# Interface mutations in a minibinder designed against a VapC family toxin

The target is a type II toxin-antitoxin system VapC family toxin from the Terrabacteria group.

Target sequence: MIVDTSAVMSILLEEPGYQDLAREIAAEQSYISAATVVELSAVAMRRLPPYGHRDCTRVLQALNVKVLPFTDEQANLAARAYQEYVKGSGHPAALNLGDVYSYAAAMDMDQRLAFVGEDFTHTDVRY

Starting binder sequence: MSRREILDRTFDLLERILERDGDDNSPRARAAREVFLEILDAIAASDTTDEAERLLRAARRADA

Predicted starting complex, target first:
């Protein structure tokens, strides 16, 4: 699976269903975009000081999530997704900038996306 | 122990096992990750930490 920031944050915050999400991510080889790692660290530092970054790293290691390089192909996919799905575009997905990194990795790798919330459900990503 | 302390010690154990093996996909690494998932289930299933603490102690003894 490709892992979005929202999935890792759900586990760290122990949101309802986090244990099933953790098992789903661990059930196969999962990946996170290098761009998503930066977003995740920023969010976790804000939500879970002072150890937010370490906690993210520890969860990714515990679930055997590997970091994918953010490639030119993924940048093109992310830019197109931003035009179509961004908040304010009128599209119900209402993605923010960080969301398109995870979307692009999922589309480029042809893998399903692990996330929390409804925004991605309005895109063509598999989950 | 608090839920946070149990998680921190579980992470510490997993990190030691993975560092020692050098192979993230070894049978020992996979077994250690399953223990981590079992501890998450135990924390989620109860307002107390008693079962999670027992699982952590058993895993630490088995690794010794």
């Amino acid at each position: 699976m490709i892992v979005d920031t929202s999935a890792v944050m759900s586990i760290l915050l122990e949101e309802p269903g986090y244990q099933d999400l953790a098992r789903e991510i661990a059930a196969e080889q999962s990946y996170i975009s290098a761009a998503t790692v930066v977003e995740l660290s920023a969010v976790a530092m804000r939500r879970l000081p002072p150890y937010g970054h370490r906690d993210c790293t520890r969860v990714l290691q515990a679930l055997n999530v590997k970091v994918l390089p953010f490639t030119d192909e993924q940048a093109n996919l992310a830019a197109r997704a931003y035009q179509e799905y961004v908040k304010g575009s009128g599209h119900p997905a209402a993605l923010n900038l960080g969301d398109v990194y995870s979307y692009a990795a999922a589309m480029d790798m042809d893998q399903r996306l692990a996330f929390v919330g409804e925004d991605f459900t309005h895109t063509d990503v598999r989950y | 122990m608090s839920r946070r302390e149990i998680l921190d010690r579980t992470f510490d154990l997993l990190e030691r096992i993975l560092e020692r093996d050098g192979d993230d996909n070894s049978p020992r690494a996979r077994a250690a990750r399953e223990v981590f998932l079992e501890i998450l289930d135990a924390i989620a299933a109860s307002d107390t930490t008693d079962e999670a603490e027992r699982l952590l102690r058993a895993a630490r003894r088995a690794d010794a």

All structures and binding effects described here come from computation, and none has been measured.

## Helix 2 and its target contacts

R33N has a negative predicted effect relative to the starting design, which serves as the first template. Arg33, on binder helix 2, hydrogen-bonds to the backbone of target Gln61 and Ala62 and lies against Ala62 and Asn64. The mutant cannot be placed reliably on the target. Asparagine can donate hydrogen bonds, but probably lacks the reach to replace arginine's.

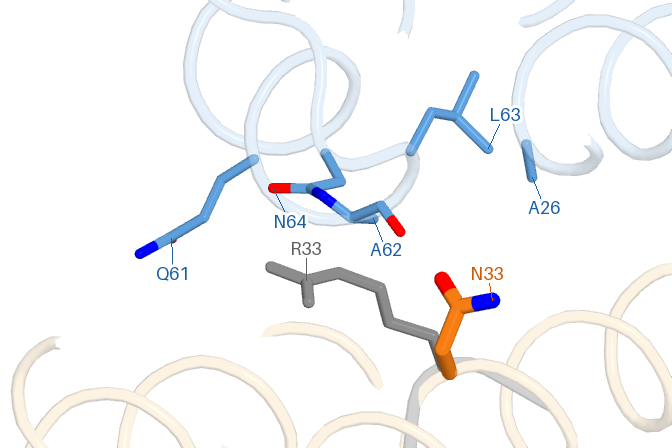
R33N laid onto the template's pose near target Gln61, Ala62 and Asn64, with the old side chain gray, the new one orange and target residues blue. Throughout, dashed lines are the polar contacts of just the one model drawn; the text counts only contacts that most of the models share.

The predicted effect of R33Y is also negative, and again no dependable binding mode emerges. Tyrosine is longer than asparagine, but a rigid ring with a hydroxyl seems a poor substitute for a flexible chain whose guanidinium tip can engage the target's backbone carbonyls.

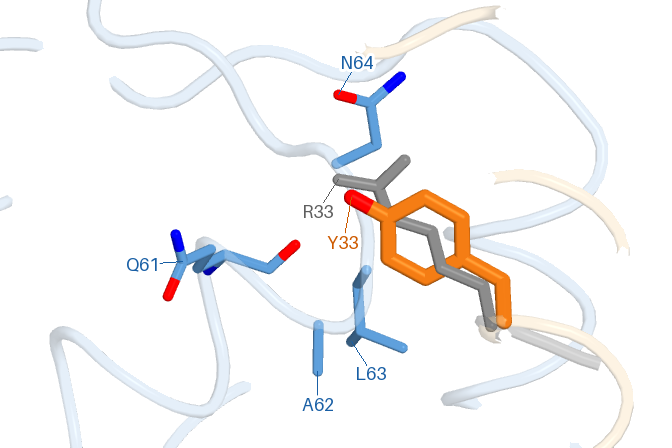
R33Y superimposed on the template's pose beside target Gln61, Ala62, Leu63 and Asn64.

L40I is neutral in the prediction and is not retained. Leucine and isoleucine at this helix 2 position both rest against target Tyr18, although the mutant loses the contact between binder Phe11 and target Ala62. The tyrosine appears to accept either branching pattern in its nonpolar neighbor.

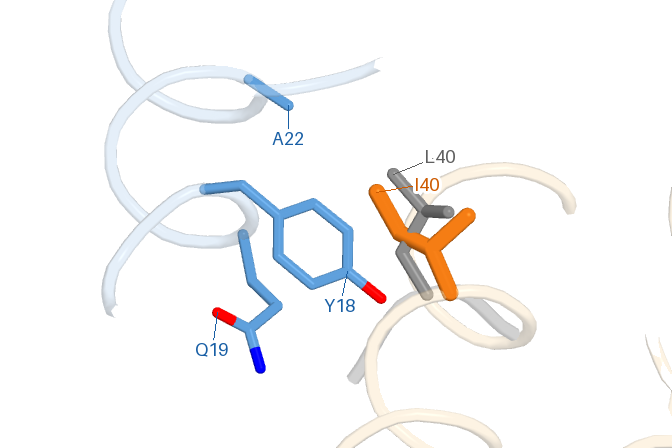
L40I with target Tyr18, Gln19 and Ala22.

For D41Y the predicted effect is negligible, so the template keeps aspartate. Binder Asp41 forms a salt bridge with target Arg23, whereas the tyrosine lies along target Gln19 and Arg23 and hydrogen-bonds to Asp20 and Arg23. These new contacts may roughly compensate for the lost charge pair.

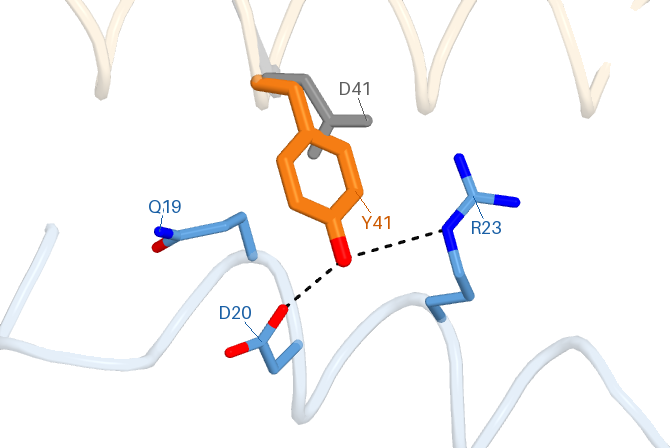
D41Y with target Gln19, Asp20 and Arg23.

## Helix 1 and the connecting loop

F11R gives a negative predicted effect. Phe11, on binder helix 1, covers target Arg58, Val59 and Ala62, a stretch of helix that offers small nonpolar side chains and the aliphatic stem of an arginine. The mutant has no well-defined position on the target. Loss of the ring is the likely cause, perhaps compounded by a positive charge next to target Arg58.

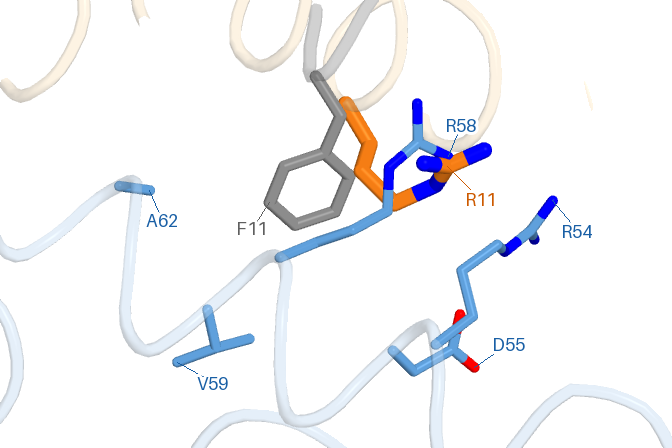
F11R laid onto the template's pose near target Asp55, Arg58, Val59 and Ala62.

With F11L, too, the predicted effect is negative, and the docking is uncertain. Leucine preserves the nonpolar character of the position, so hydrophobicity alone seems insufficient. Spanning target Arg58, Val59 and Ala62 may take the broad, flat face of phenylalanine.

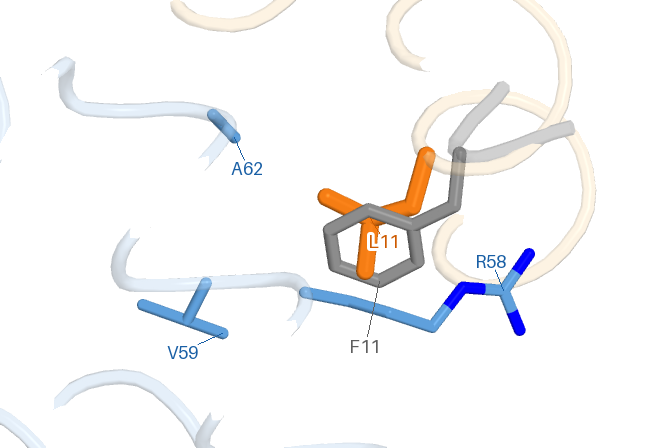
F11L with target Arg58, Val59 and Ala62.

N25S leaves predicted binding essentially unchanged and is set aside. Asn25, in the loop between the binder's helices, hydrogen-bonds to target Asn64, while the shorter serine makes no persistent contact. The salt bridge from binder Asp8 to target Arg54 also disappears, which suggests that neither interaction is essential.

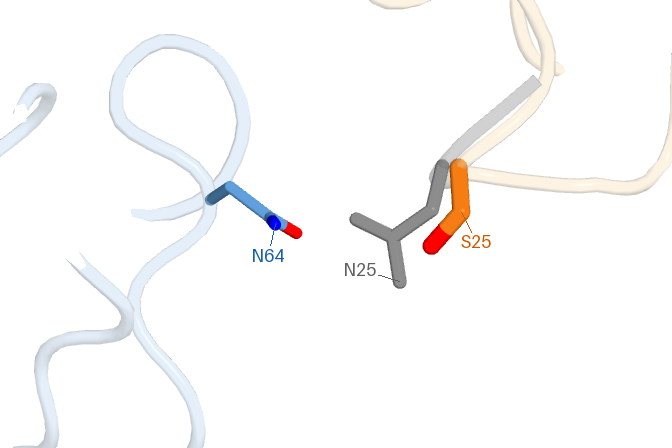
N25S with target Asn64.

L18R has a positive predicted effect and becomes the template. Leu18 of binder helix 1 rests on target Gln61, which the arginine only grazes. Elsewhere, binder Arg33 and Phe36 gain contact with target Leu63, while the hydrogen bonds from binder Asn25 to target Asn64 and from Arg33 to the Gln61 backbone are lost. The arginine's own contacts do not explain the gain, which might come from a small shift in how the binder sits.

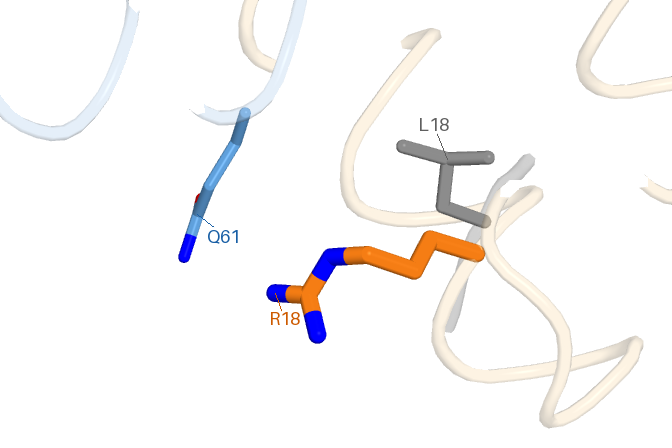
L18R with target Gln61.

## Contacts around target Arg58 and Ala62

E15S is strongly negative in its predicted effect on the new template. Glu15, on binder helix 1, forms a salt bridge with target Arg58, and the serine mutant adopts no trustworthy pose. Serine has neither the charge nor the length of glutamate, so this ion pair probably helps hold the helix in place.

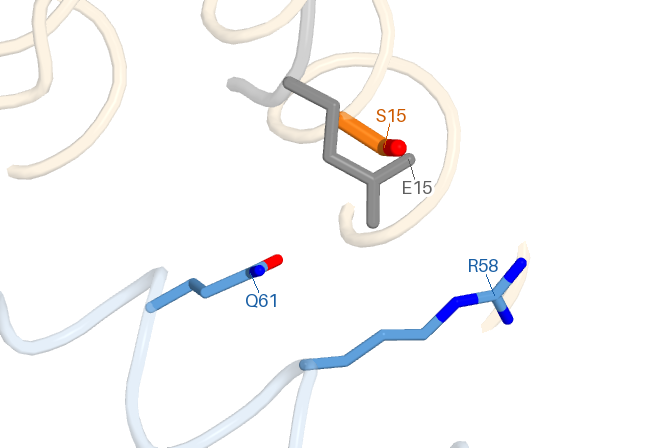
E15S with target Arg58 and Gln61.

F11L, now tested with Arg18 present in the binder, has a large negative predicted effect. Once the ring over target Arg58, Val59 and Ala62 is gone, the complex is again poorly defined. Whatever L18R contributes, it does not appear to reduce the need for phenylalanine.

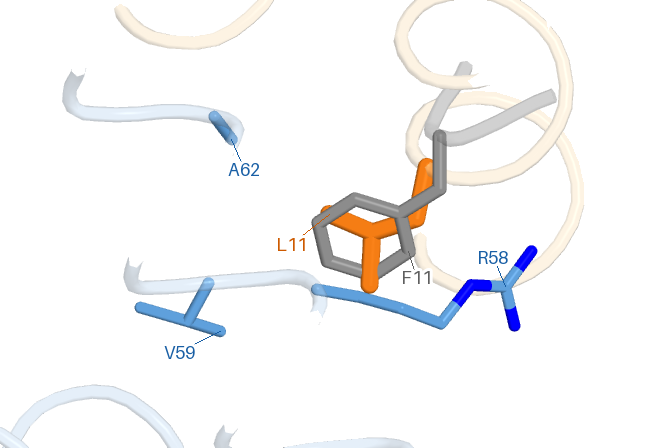
F11L in the L18R background, with target Arg58, Val59 and Ala62.

The predicted effect of R33I is strongly negative. In this template, binder Arg33 hydrogen-bonds to the backbone of target Ala62 and lies against Ala62, Leu63 and Asn64. The isoleucine side chain is short and cannot donate a hydrogen bond, and the mutant is not docked with confidence. Together with the asparagine and tyrosine results, this suggests a need for both arginine's reach and its polar tip.

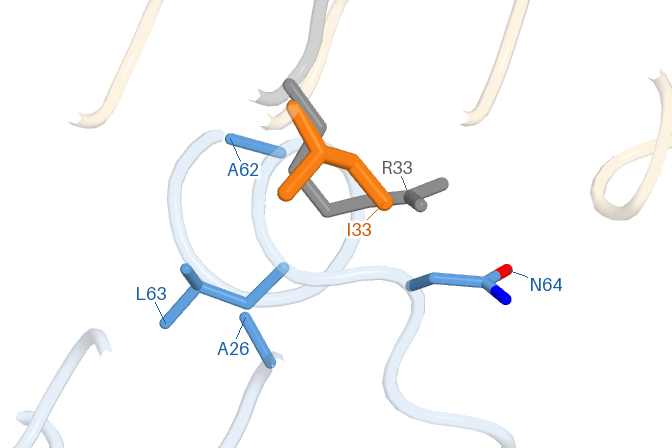
R33I with target Ala26, Ala62, Leu63 and Asn64.

## The periphery and its charge pairs

For I43F the predicted effect is positive, and the mutation joins L18R in the template. Isoleucine and phenylalanine at this helix 2 position both make only marginal contact with target Tyr18, and no other contact changes. The larger ring could improve packing within the binder, but the interface contacts offer no explanation.

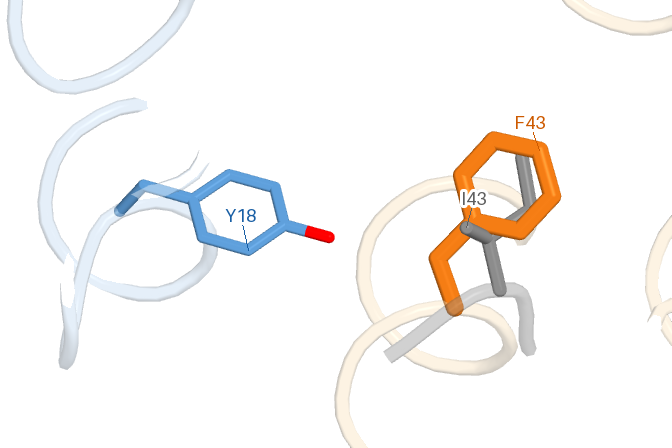
I43F with target Tyr18.

R3Y produces a large negative predicted effect. Arg3, near the start of binder helix 1, forms a salt bridge with Glu14 in a target loop, whereas tyrosine scarcely reaches that residue. An uncharged ring cannot complement the carboxylate, and the size of the loss suggests that this pair secures the end of the helix.

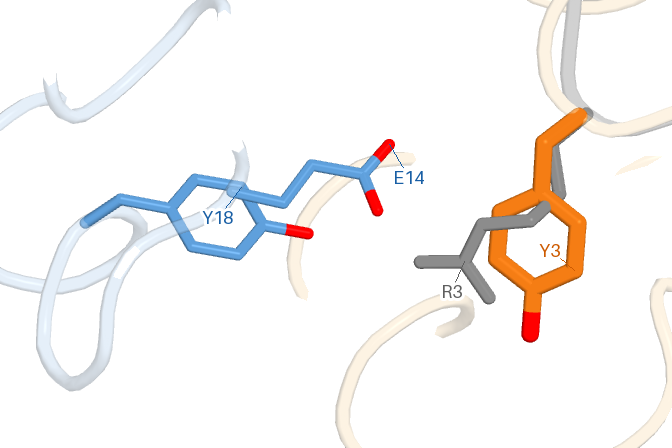
R3Y with target Glu14 and Tyr18.

D8E makes little predicted difference, and the template is unchanged. Asp8 on binder helix 1 pairs with target Arg54 and Arg58, but also sits near the like-charged target Asp55. Glutamate keeps the Arg54 salt bridge while giving up both the Arg58 bridge and the proximity to Asp55. A lost attraction and a relieved repulsion may cancel out.

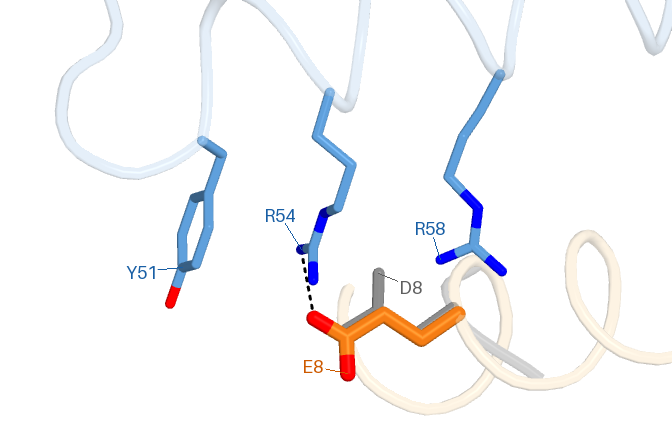
D8E with target Tyr51, Arg54 and Arg58.

D41E is positive in its predicted effect and is carried forward alongside L18R and I43F. Glutamate preserves the salt bridge with target Arg23 and, being a methylene longer, also lies against target Gln19. Elsewhere, binder Asp8 is no longer close to target Asp55, and binder Arg33 stops packing against target Ala62. Tyrosine at position 41 also reached Gln19, in an earlier template and without a net gain, so the benefit may lie in adding that contact while keeping the charge.

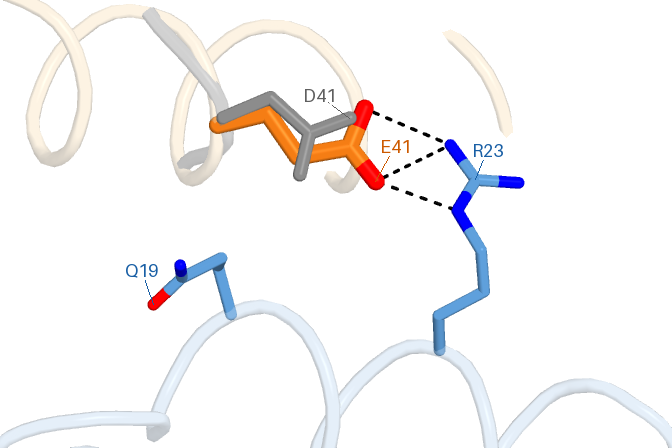
D41E with target Gln19 and Arg23.

## The nonpolar patch and flanking salt bridges

F36L has a strongly negative predicted effect. Phe36, on binder helix 2, sits against target Ala62 and Leu63, adjoining the surface covered by binder Phe11. With leucine, no reliable arrangement of the complex is found. The smaller side chain probably leaves this patch underfilled, and it might also loosen the packing between the binder's helices.

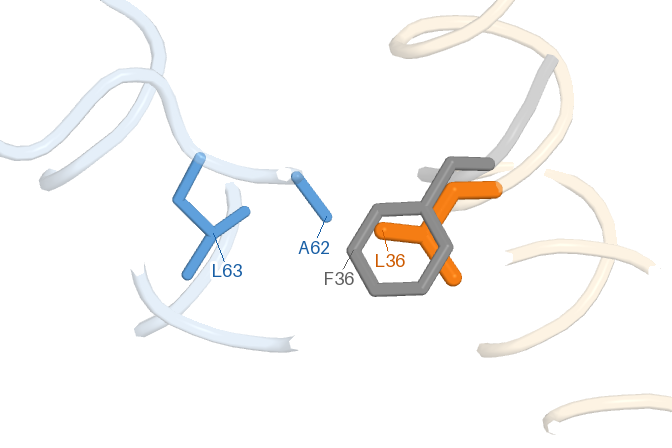
F36L with target Ala62 and Leu63.

A large negative effect is predicted for F11Q. Glutamine puts a polar amide where the ring meets target Arg58, Val59 and Ala62, and the binder's placement becomes uncertain. Charged, aliphatic and neutral polar replacements have now all fared poorly here, which points to the lost aromatic surface as their shared defect.

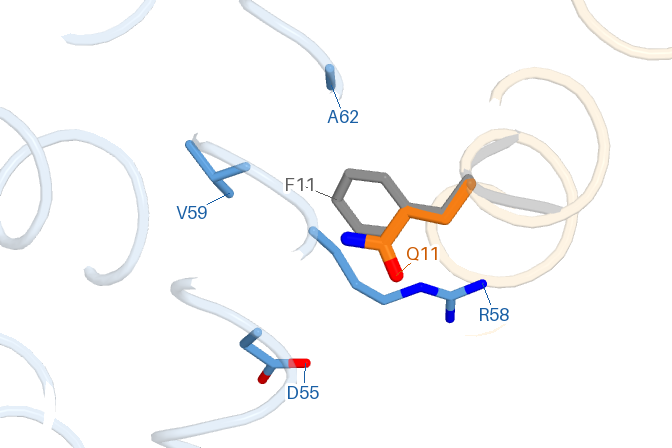
F11Q superimposed on the template's pose near target Asp55, Arg58, Val59 and Ala62.

For E15M the predicted effect is strongly negative. Methionine exchanges the salt bridge with target Arg58 for packing against target Gln61. Binder Arg4 gains contact with target Tyr51, but binder Arg18 comes close to the like-charged target Lys66, and binder Arg33 loses its hydrogen bond to the target Ala62 backbone. Since both a short polar residue and a long nonpolar one are unfavorable, the carboxylate is probably what matters at position 15.

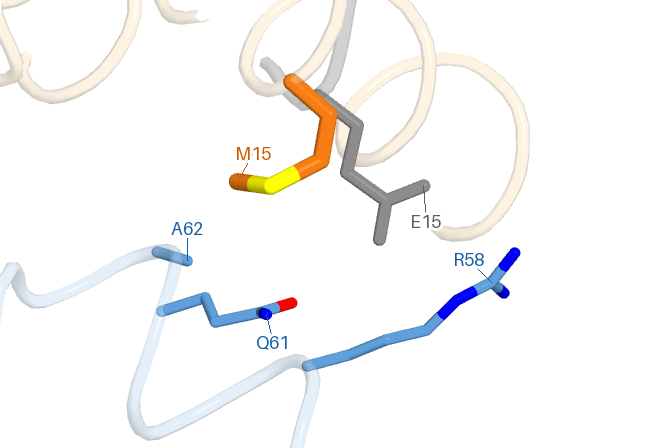
E15M with target Arg58, Gln61 and Ala62.

E34K carries a large negative predicted effect. Glu34, on binder helix 2, forms a salt bridge with target Arg23, and the lysine mutant has no credible docked structure. Reversing the charge presumably turns attraction into repulsion, and binder Glu41, which pairs with the same arginine, does not appear to make up for it.

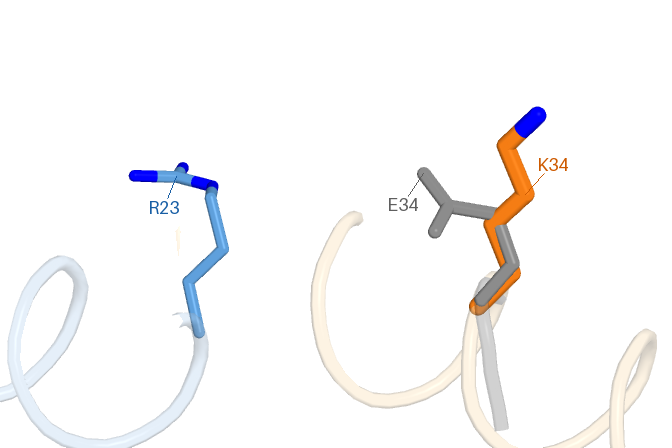
E34K with target Arg23.

## What the target favors in a binder

The best design combines L18R, I43F and D41E. Its predicted binding is much better than that of the starting design, and its interface is modelled with confidence.

Final binder sequence: MSRREILDRTFDLLERIRERDGDDNSPRARAAREVFLEILEAFAASDTTDEAERLLRAARRADA

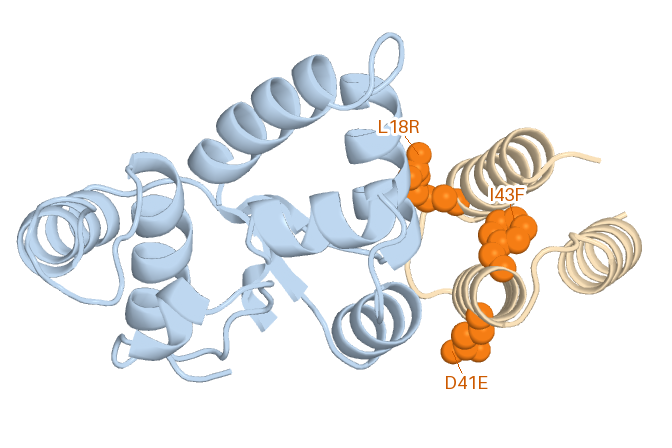
The whole final complex, with the target pale blue, the binder pale orange and the side chains at the L18R, D41E and I43F sites as orange spheres.

The predictions favor a nonpolar center ringed by complementary charges. Binder Phe11 and Phe36 cover the target surface formed by Arg58, Val59, Ala62 and Leu63, and both positions appear to need an aromatic ring. Beside them, binder position 33 favors arginine, which reaches the backbone of target Ala62.

Around this center, the modelled interface depends on acidic binder residues at position 15, facing target Arg58, and position 34, facing target Arg23, and on arginine at position 3, facing target Glu14. At binder position 41, glutamate is preferred, pairing with target Arg23 while touching Gln19. Arginine at binder position 18 and phenylalanine at 43 are also favored, although their direct contacts do not show why. There is more latitude at binder positions 8 (aspartate or glutamate), 25 (asparagine or serine) and 40 (leucine or isoleucine).

The predictions argue against shrinking the central phenylalanines, making position 11 polar, replacing Arg33, removing the charge of binder Arg3 or Glu15, or placing a positive charge opposite target Arg23.